# Tuning an antibody Fv against a bacterial DUF2283 protein

The starting design was an antibody Fv, set against one face of a bacterial DUF2283 domain-containing protein. All structures and binding effects here are model predictions, and experiments might show otherwise.

Target: MKKVLYSKPYSYLVIEKDQDLYLTYFTGGPVEIDICVKLTKDKKSVIDKEGEVSITKIIEALKSDRNEMLSRRVTPSVRP

Starting design: VH: EVKLQESGGGLVQPGGSLKLSCATSGFTFSNYHMYWVRQTPEKRLEWVAYINLNGNDKYYPDTVKGRFTISRDNAKNTLYLQMSRLKSEDTAMYYCARGNWRPGMDYWGQGTTVTVSS VL: DIVLTQSPSSLSASLGDTITITCHASQNIKTSLSWYQQKPGNIPKLLIYKASNLHTGVPSRFSGSGSGTGFTLTISSLQPEDIATYYCQQMSNNVYTFGGGTKLEIK

Co-folded model of the target and the binder:
Amino acid sequence: MKKVLYSKPYSYLVIEKDQDLYLTYFTGGPVEIDICVKLTKDKKSVIDKEGEVSITKIIEALKSDRNEMLSRRVTPSVRP
Amino acid sequence: EVKLQESGGGLVQPGGSLKLSCATSGFTFSNYHMYWVRQTPEKRLEWVAYINLNGNDKYYPDTVKGRFTISRDNAKNTLYLQMSRLKSEDTAMYYCARGNWRPGMDYWGQGTTVTVSS
Amino acid sequence: DIVLTQSPSSLSASLGDTITITCHASQNIKTSLSWYQQKPGNIPKLLIYKASNLHTGVPSRFSGSGSGTGFTLTISSLQPEDIATYYCQQMSNNVYTFGGGTKLEIK
């Protein structure tokens, strides 16, 4: 069962699937593509505690750590 | 099949009010952002209102802010636009449209006409 | 407030041509630009999102490019069904703006 938790135009999507959270966001490079990552339990806990305001910080952390992003990227992306 | 159908348009005098409805089907309404966009007689497209999934965030251009209110009833799969203090420049075809986190409004309704005239 | 200026306002071309339509933003909008097609008598239809991504079902002869303030929609191998008005659209600071439109006719 999939549930959309957060969605912001031109920005991001957070979906819960089977108790896991998946975050889709745009890479911000010269070719803007969307990537979907499976969030760690740490990041799930932050979102559970702080809500939607934490999403932007999580995205910025992923943009600054390419190895972390690549290790957690899922294909195909989890969609509604 | 995704469907959006507006209703409630008509002829109204300046200063009057109208409430538009947009009935939706074929998708999980509560998973989508919703928009109202109008097309003037000159064929210009103008965004009118935005509402997020649960209705907590609403945005309007300055041209309608304070006069128009977007709302949604997720149990009835219906989007609304309450228009007040209508002006002749509000004359247009009004569309509802859906969107998500991606840029763009991917499905549009057929529109309902609002004419503001003495 | 961001103004989008489309050029040209109208265009006449022959079948099989490649044509370009431009959209200029008064401020940097990065890649937050979409293109719509509205055929005569019809509702608008999303063609391209995030400057260069084709929406589902859009033929590959359509393409978009650009970033910052300058954006281009290109239609190659022009077909009769491409008769339409094309609009660009951006979002910045929770405000959406459409361009004035480009009417395409086929001679």

Numbering is sequential along each chain. Antibody residues carry VH or VL, and all others belong to the target.

VH W101 in CDR-H3 lay across Y12, L13, T24 and F26, with its backbone bonded to Y10, while VH R102 formed a salt bridge with D34. CDR-H1 and CDR-H2 covered the stretch from V4 to P9, and the light chain met Y10, F26 and E32. Each step mutated the best design so far, the parent.

## The heavy chain along V4 to Y10

The first step was VH H33->F/VH Y50->R/VL S32->Y. The histidine had hydrogen-bonded to S7 and rested against S7, K8 and P9, the tyrosine had covered P9, and the serine had touched Y10. Following these mutations, predicted binding was greatly reduced, and no reliable pose emerged. Phenylalanine cannot make the histidine's hydrogen bonds, but the added charge or bulk at the other sites could equally have been responsible.

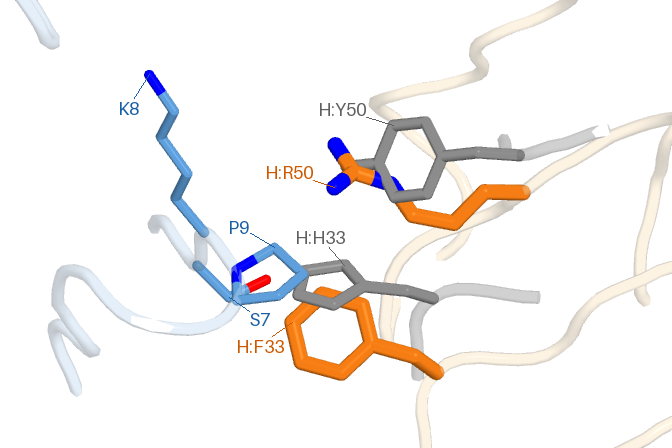
VH H33->F and VH Y50->R near target S7, K8 and P9, with old side chains gray, new ones orange and target residues blue. Only one of the repeated predictions is pictured each time, with dashes for its possible hydrogen bonds; the discussion ignores those that don't recur across predictions.

Next came VH L53->I/VH N100->D/VL Y49->F. The leucine had leaned on S7, the asparagine had grazed S7 and P9, and the tyrosine had made no lasting contact. According to the prediction, this variant bound better than the parent, and it became the new one. VH I53 now lay against V4, a suitable nonpolar partner, while VH D100 brushed S7 and P80 and VL F49 brushed F26. VH N31 gained a hydrogen bond to the V4 backbone, although the VH R102 salt bridge was lost. No single mutation could be credited.

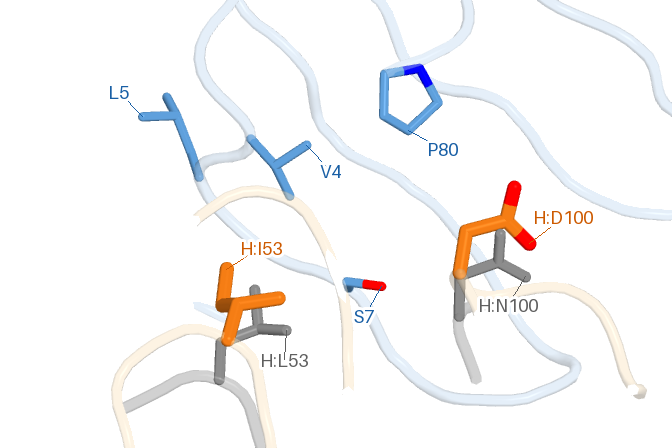
VH L53->I and VH N100->D with target V4, L5, S7 and P80.

VH N31->D altered a CDR-H1 residue that hydrogen-bonded to the backbone of K2 and V4 and touched V4 and P80. The substitution sharply reduced predicted affinity and left no dependable pose. Aspartate has nearly the same shape but lacks the amide NH2, so the site probably needed a hydrogen-bond donor.

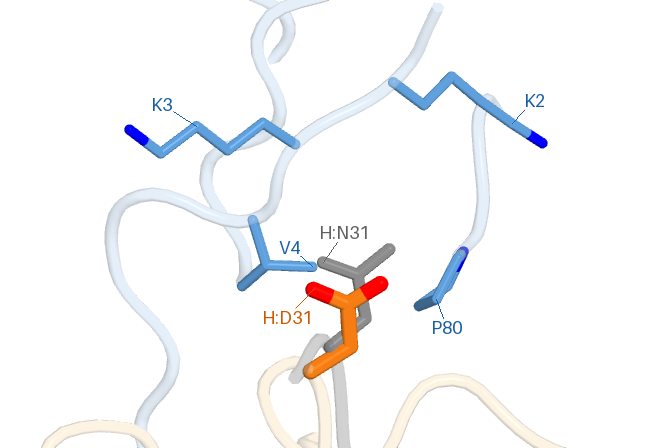
VH N31->D beside target K2, K3, V4 and P80.

VH D100->L replaced a side chain that only skimmed S7 and P80. Following this mutation, modelled binding was reduced, and the complex could not be placed with confidence. Such light contacts hardly explained the loss; perhaps a small polar residue helped to shape CDR-H3.

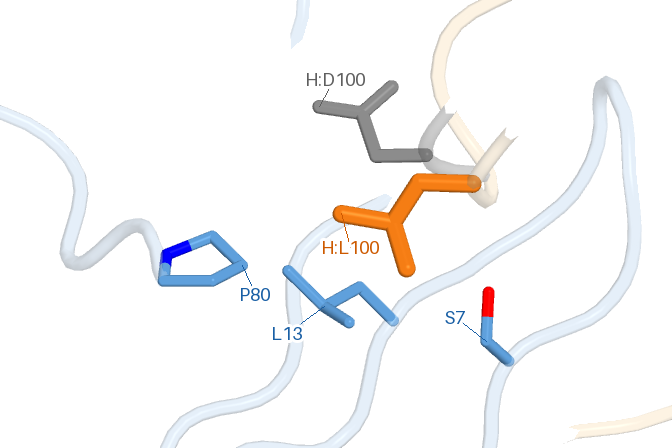
VH D100->L with target S7, L13 and P80.

In VH I53->L/VH W101->I/VH P103->D, the isoleucine had touched V4, the tryptophan had spanned S11 to L13, T24 to F26 and D34, and the proline had rested on Y10 and F26. The variant was predicted to bind far worse than the parent and gave no trustworthy pose. Isoleucine could hardly cover the indole's broad footprint, and aspartate would put charge against aromatic rings, though neither effect was isolated.

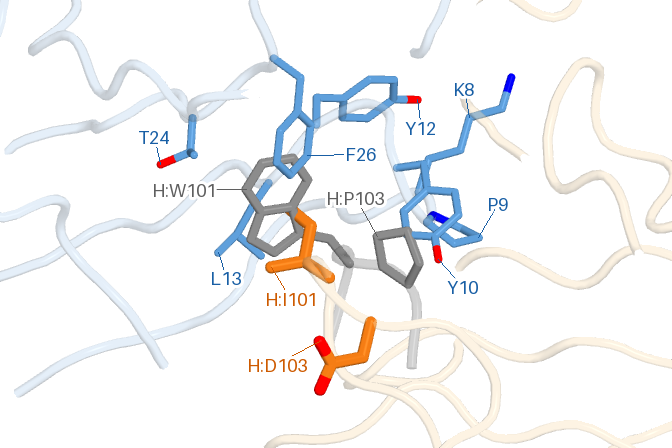
VH W101->I and VH P103->D among target Y10, Y12, L13, T24 and F26.

VH N31->E returned to the asparagine bonded to the K2 and V4 backbone. This substitution lowered predicted affinity. The glutamate still touched V4 but made neither hydrogen bond. Like aspartate, it could not donate to a backbone carbonyl, and the nearby target lysines apparently did not compensate.

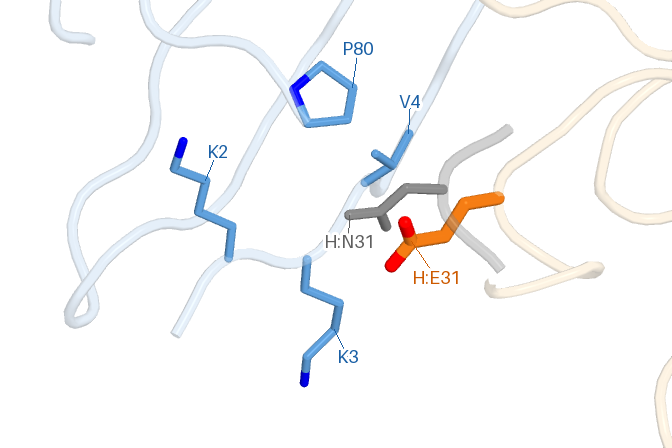
VH N31->E beside target K2, K3, V4 and P80.

## The light-chain rim

VL N53->K changed a CDR-L2 residue that just reached E32. Following the mutation, predicted binding was essentially unaltered, so the parent stayed. The lysine lay against E32 and bonded to its backbone, and VL K50 gained a salt bridge to E32, while VL Y96 lost touch with Y10. Polar contacts at an exposed edge may do little more than replace those with water.

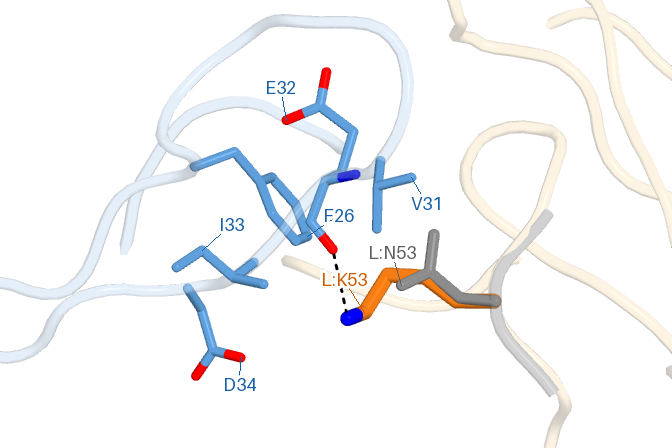
VL N53->K near target F26, E32 and D34.

VL S92->D involved a CDR-L3 serine with no persistent target contact. According to the prediction, the variant bound about as well as the parent, and it was not kept. The aspartate found no partner either, which probably explained why its charge was tolerated.

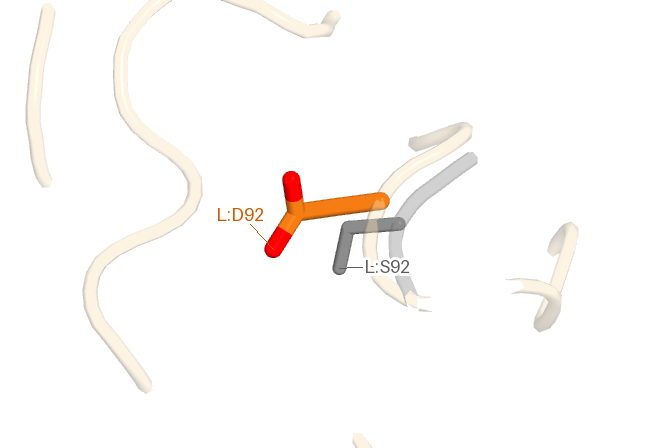
VL S92->D, with no target residue close enough to be drawn.

## The heavy-chain loops around Y10 and P80

VH G104->R put a long side chain where glycine had grazed Y10. The substitution reduced predicted affinity. The arginine made no stable target contact, and although VH R102 regained its salt bridge, VH N31 lost contact with P80. The loop may have depended on glycine's small size or flexibility.

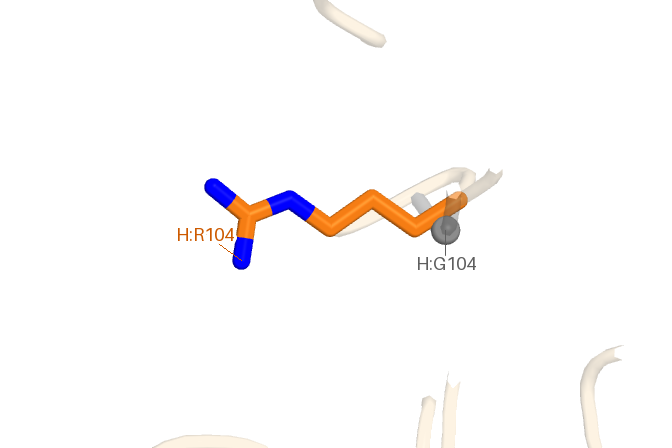
VH G104->R, with no target residue near enough to be shown.

VH Y32->E removed a ring that lay against P80 and hydrogen-bonded to its backbone. Following this mutation, computed binding fell steeply, with no credible pose remaining. Aromatic rings stack well on proline, and glutamate probably offered neither that surface nor a hydrogen-bond donor.

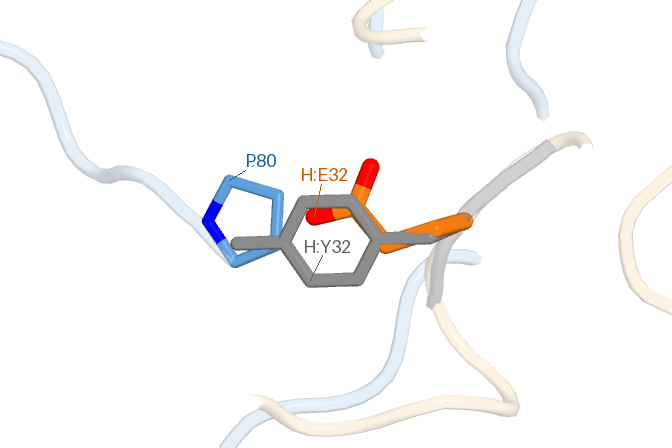
VH Y32->E next to target P80.

The next step combined VH H33->E/VH I53->L/VL M91->Y. The histidine had bonded to S7 and touched P9, the isoleucine had met V4, and the methionine had lain against Y10. The variant was predicted to bind much more weakly than the parent, and its pose was unresolved. Losing the histidine or crowding Y10 seemed likelier causes than restoring the original leucine, but the three could not be separated.

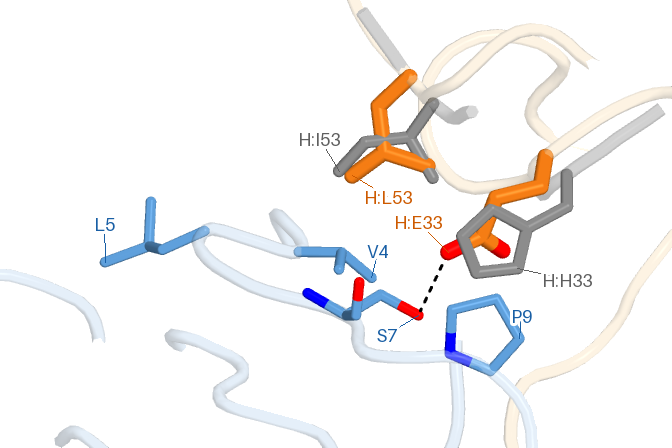
VH H33->E and VH I53->L with target V4, L5, S7 and P9.

VH P103->V exchanged the proline that rested on Y10 and F26. This substitution greatly enhanced predicted affinity and gave the new parent. The valine's backbone hydrogen-bonded to Y10, VH R102 again paired with D34, and VH H33 regained K8. Replacing proline frees a backbone NH, which probably allowed the new bond. The earlier aspartate also had that NH, but it was charged and came with the loss of VH W101.

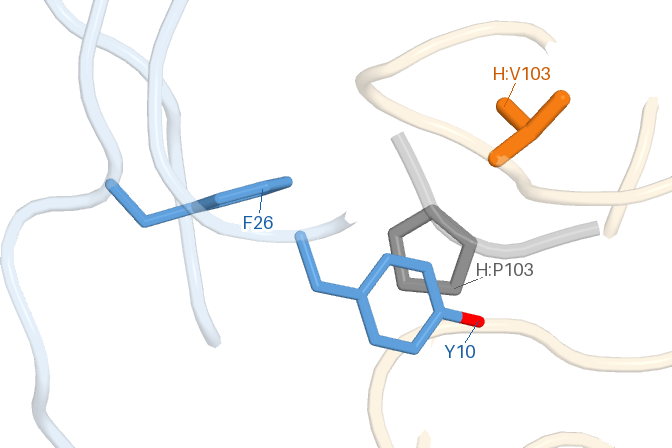
VH P103->V beside target Y10 and F26.

## CDR-H1 and the light chain near Y10

In VH N31->Q/VL N53->L/VL Y96->R, VH N31 had touched V4 and bonded to its backbone, VL N53 had grazed E32, and VL Y96 had grazed P9. Following these mutations, predicted binding was greatly reduced. The glutamine still met V4 but lost the hydrogen bond, while the leucine brushed F26 and E32 and the arginine brushed P9. The longer amide may have overshot its partner, though the light-chain mutations could also have contributed.

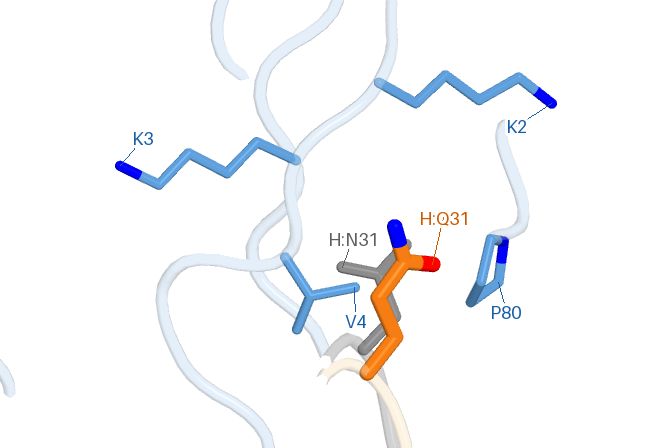
VH N31->Q beside target K2, K3, V4 and P80.

VL S34->T added a methyl group to a serine at the margin of Y10. According to the prediction, the variant bound better than the parent, and it was carried forward. The threonine hydrogen-bonded to Y10, and VH N31 recovered its bond to the K2 backbone. Branching probably held the hydroxyl in a useful orientation.

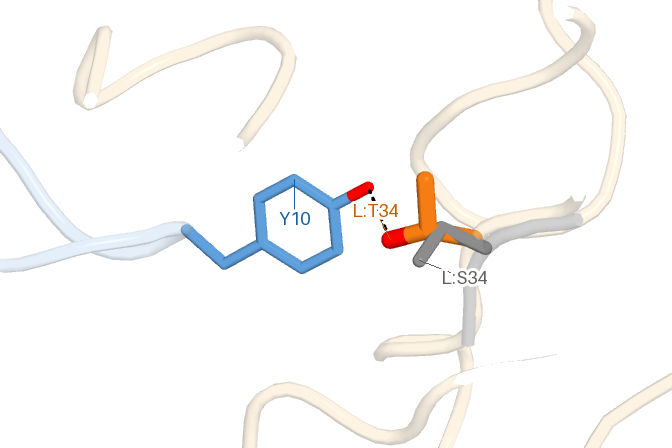
VL S34->T next to target Y10.

VL L33->F enlarged a neighboring residue that had only slight contact with Y10. The substitution was about neutral for predicted affinity, and the parent was retained. The phenylalanine likewise only grazed Y10, probably because this position usually faces the core of the domain.

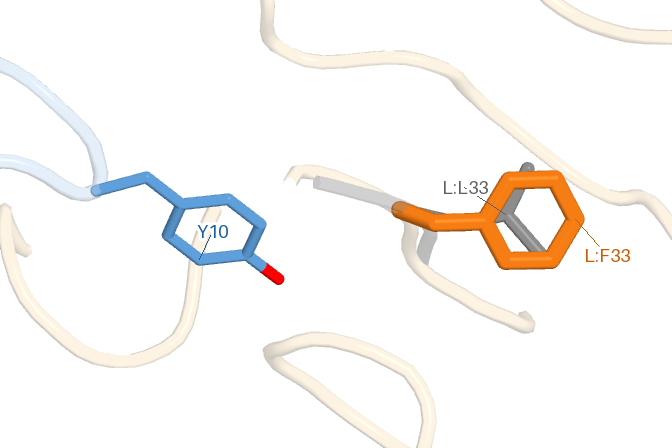
VL L33->F near target Y10.

## What the target wants

The best design carried VH L53->I/VH N100->D/VH P103->V/VL S34->T/VL Y49->F. It was predicted to bind far better than the start, with a confidently modelled interface.

Final design: VH: EVKLQESGGGLVQPGGSLKLSCATSGFTFSNYHMYWVRQTPEKRLEWVAYININGNDKYYPDTVKGRFTISRDNAKNTLYLQMSRLKSEDTAMYYCARGDWRVGMDYWGQGTTVTVSS VL: DIVLTQSPSSLSASLGDTITITCHASQNIKTSLTWYQQKPGNIPKLLIFKASNLHTGVPSRFSGSGSGTGFTLTISSLQPEDIATYYCQQMSNNVYTFGGGTKLEIK

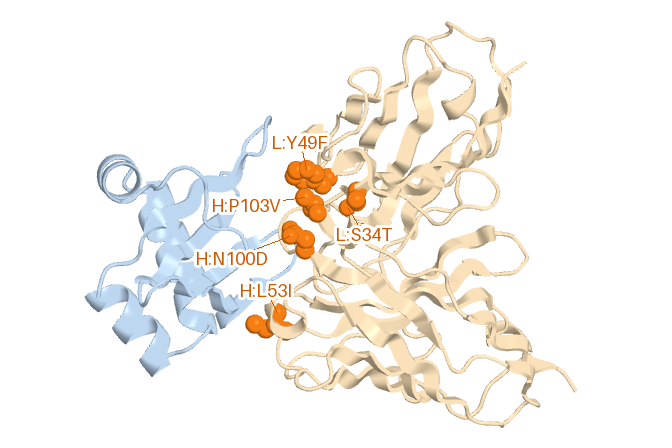
The whole final complex, with the target pale blue, the binder pale orange and side chains that differ from the start as orange spheres.

The predictions favor enclosing target Y10, with backbone hydrogen bonds from VH W101 and VH V103, a hydroxyl from VL T34, and packing from VL F49, VL K50 and VL M91. Valine at VH 103 and threonine at VL 34 were the gains shown individually. The models also favor a short neutral amide at VH 31 for the K2 and V4 backbone, and tyrosine at VH 32 against P80. A large aromatic at VH 101 over Y12, L13 and F26, histidine at VH 33 by S7, and isoleucine at VH 53 on V4 appear worth keeping, although they were changed only in combinations.

The predictions argue against acidic residues at VH 31 or VH 32, leucine at VH 100, and arginine in place of VH G104. Extra charge at VL 53 or VL 92 brought no expected benefit.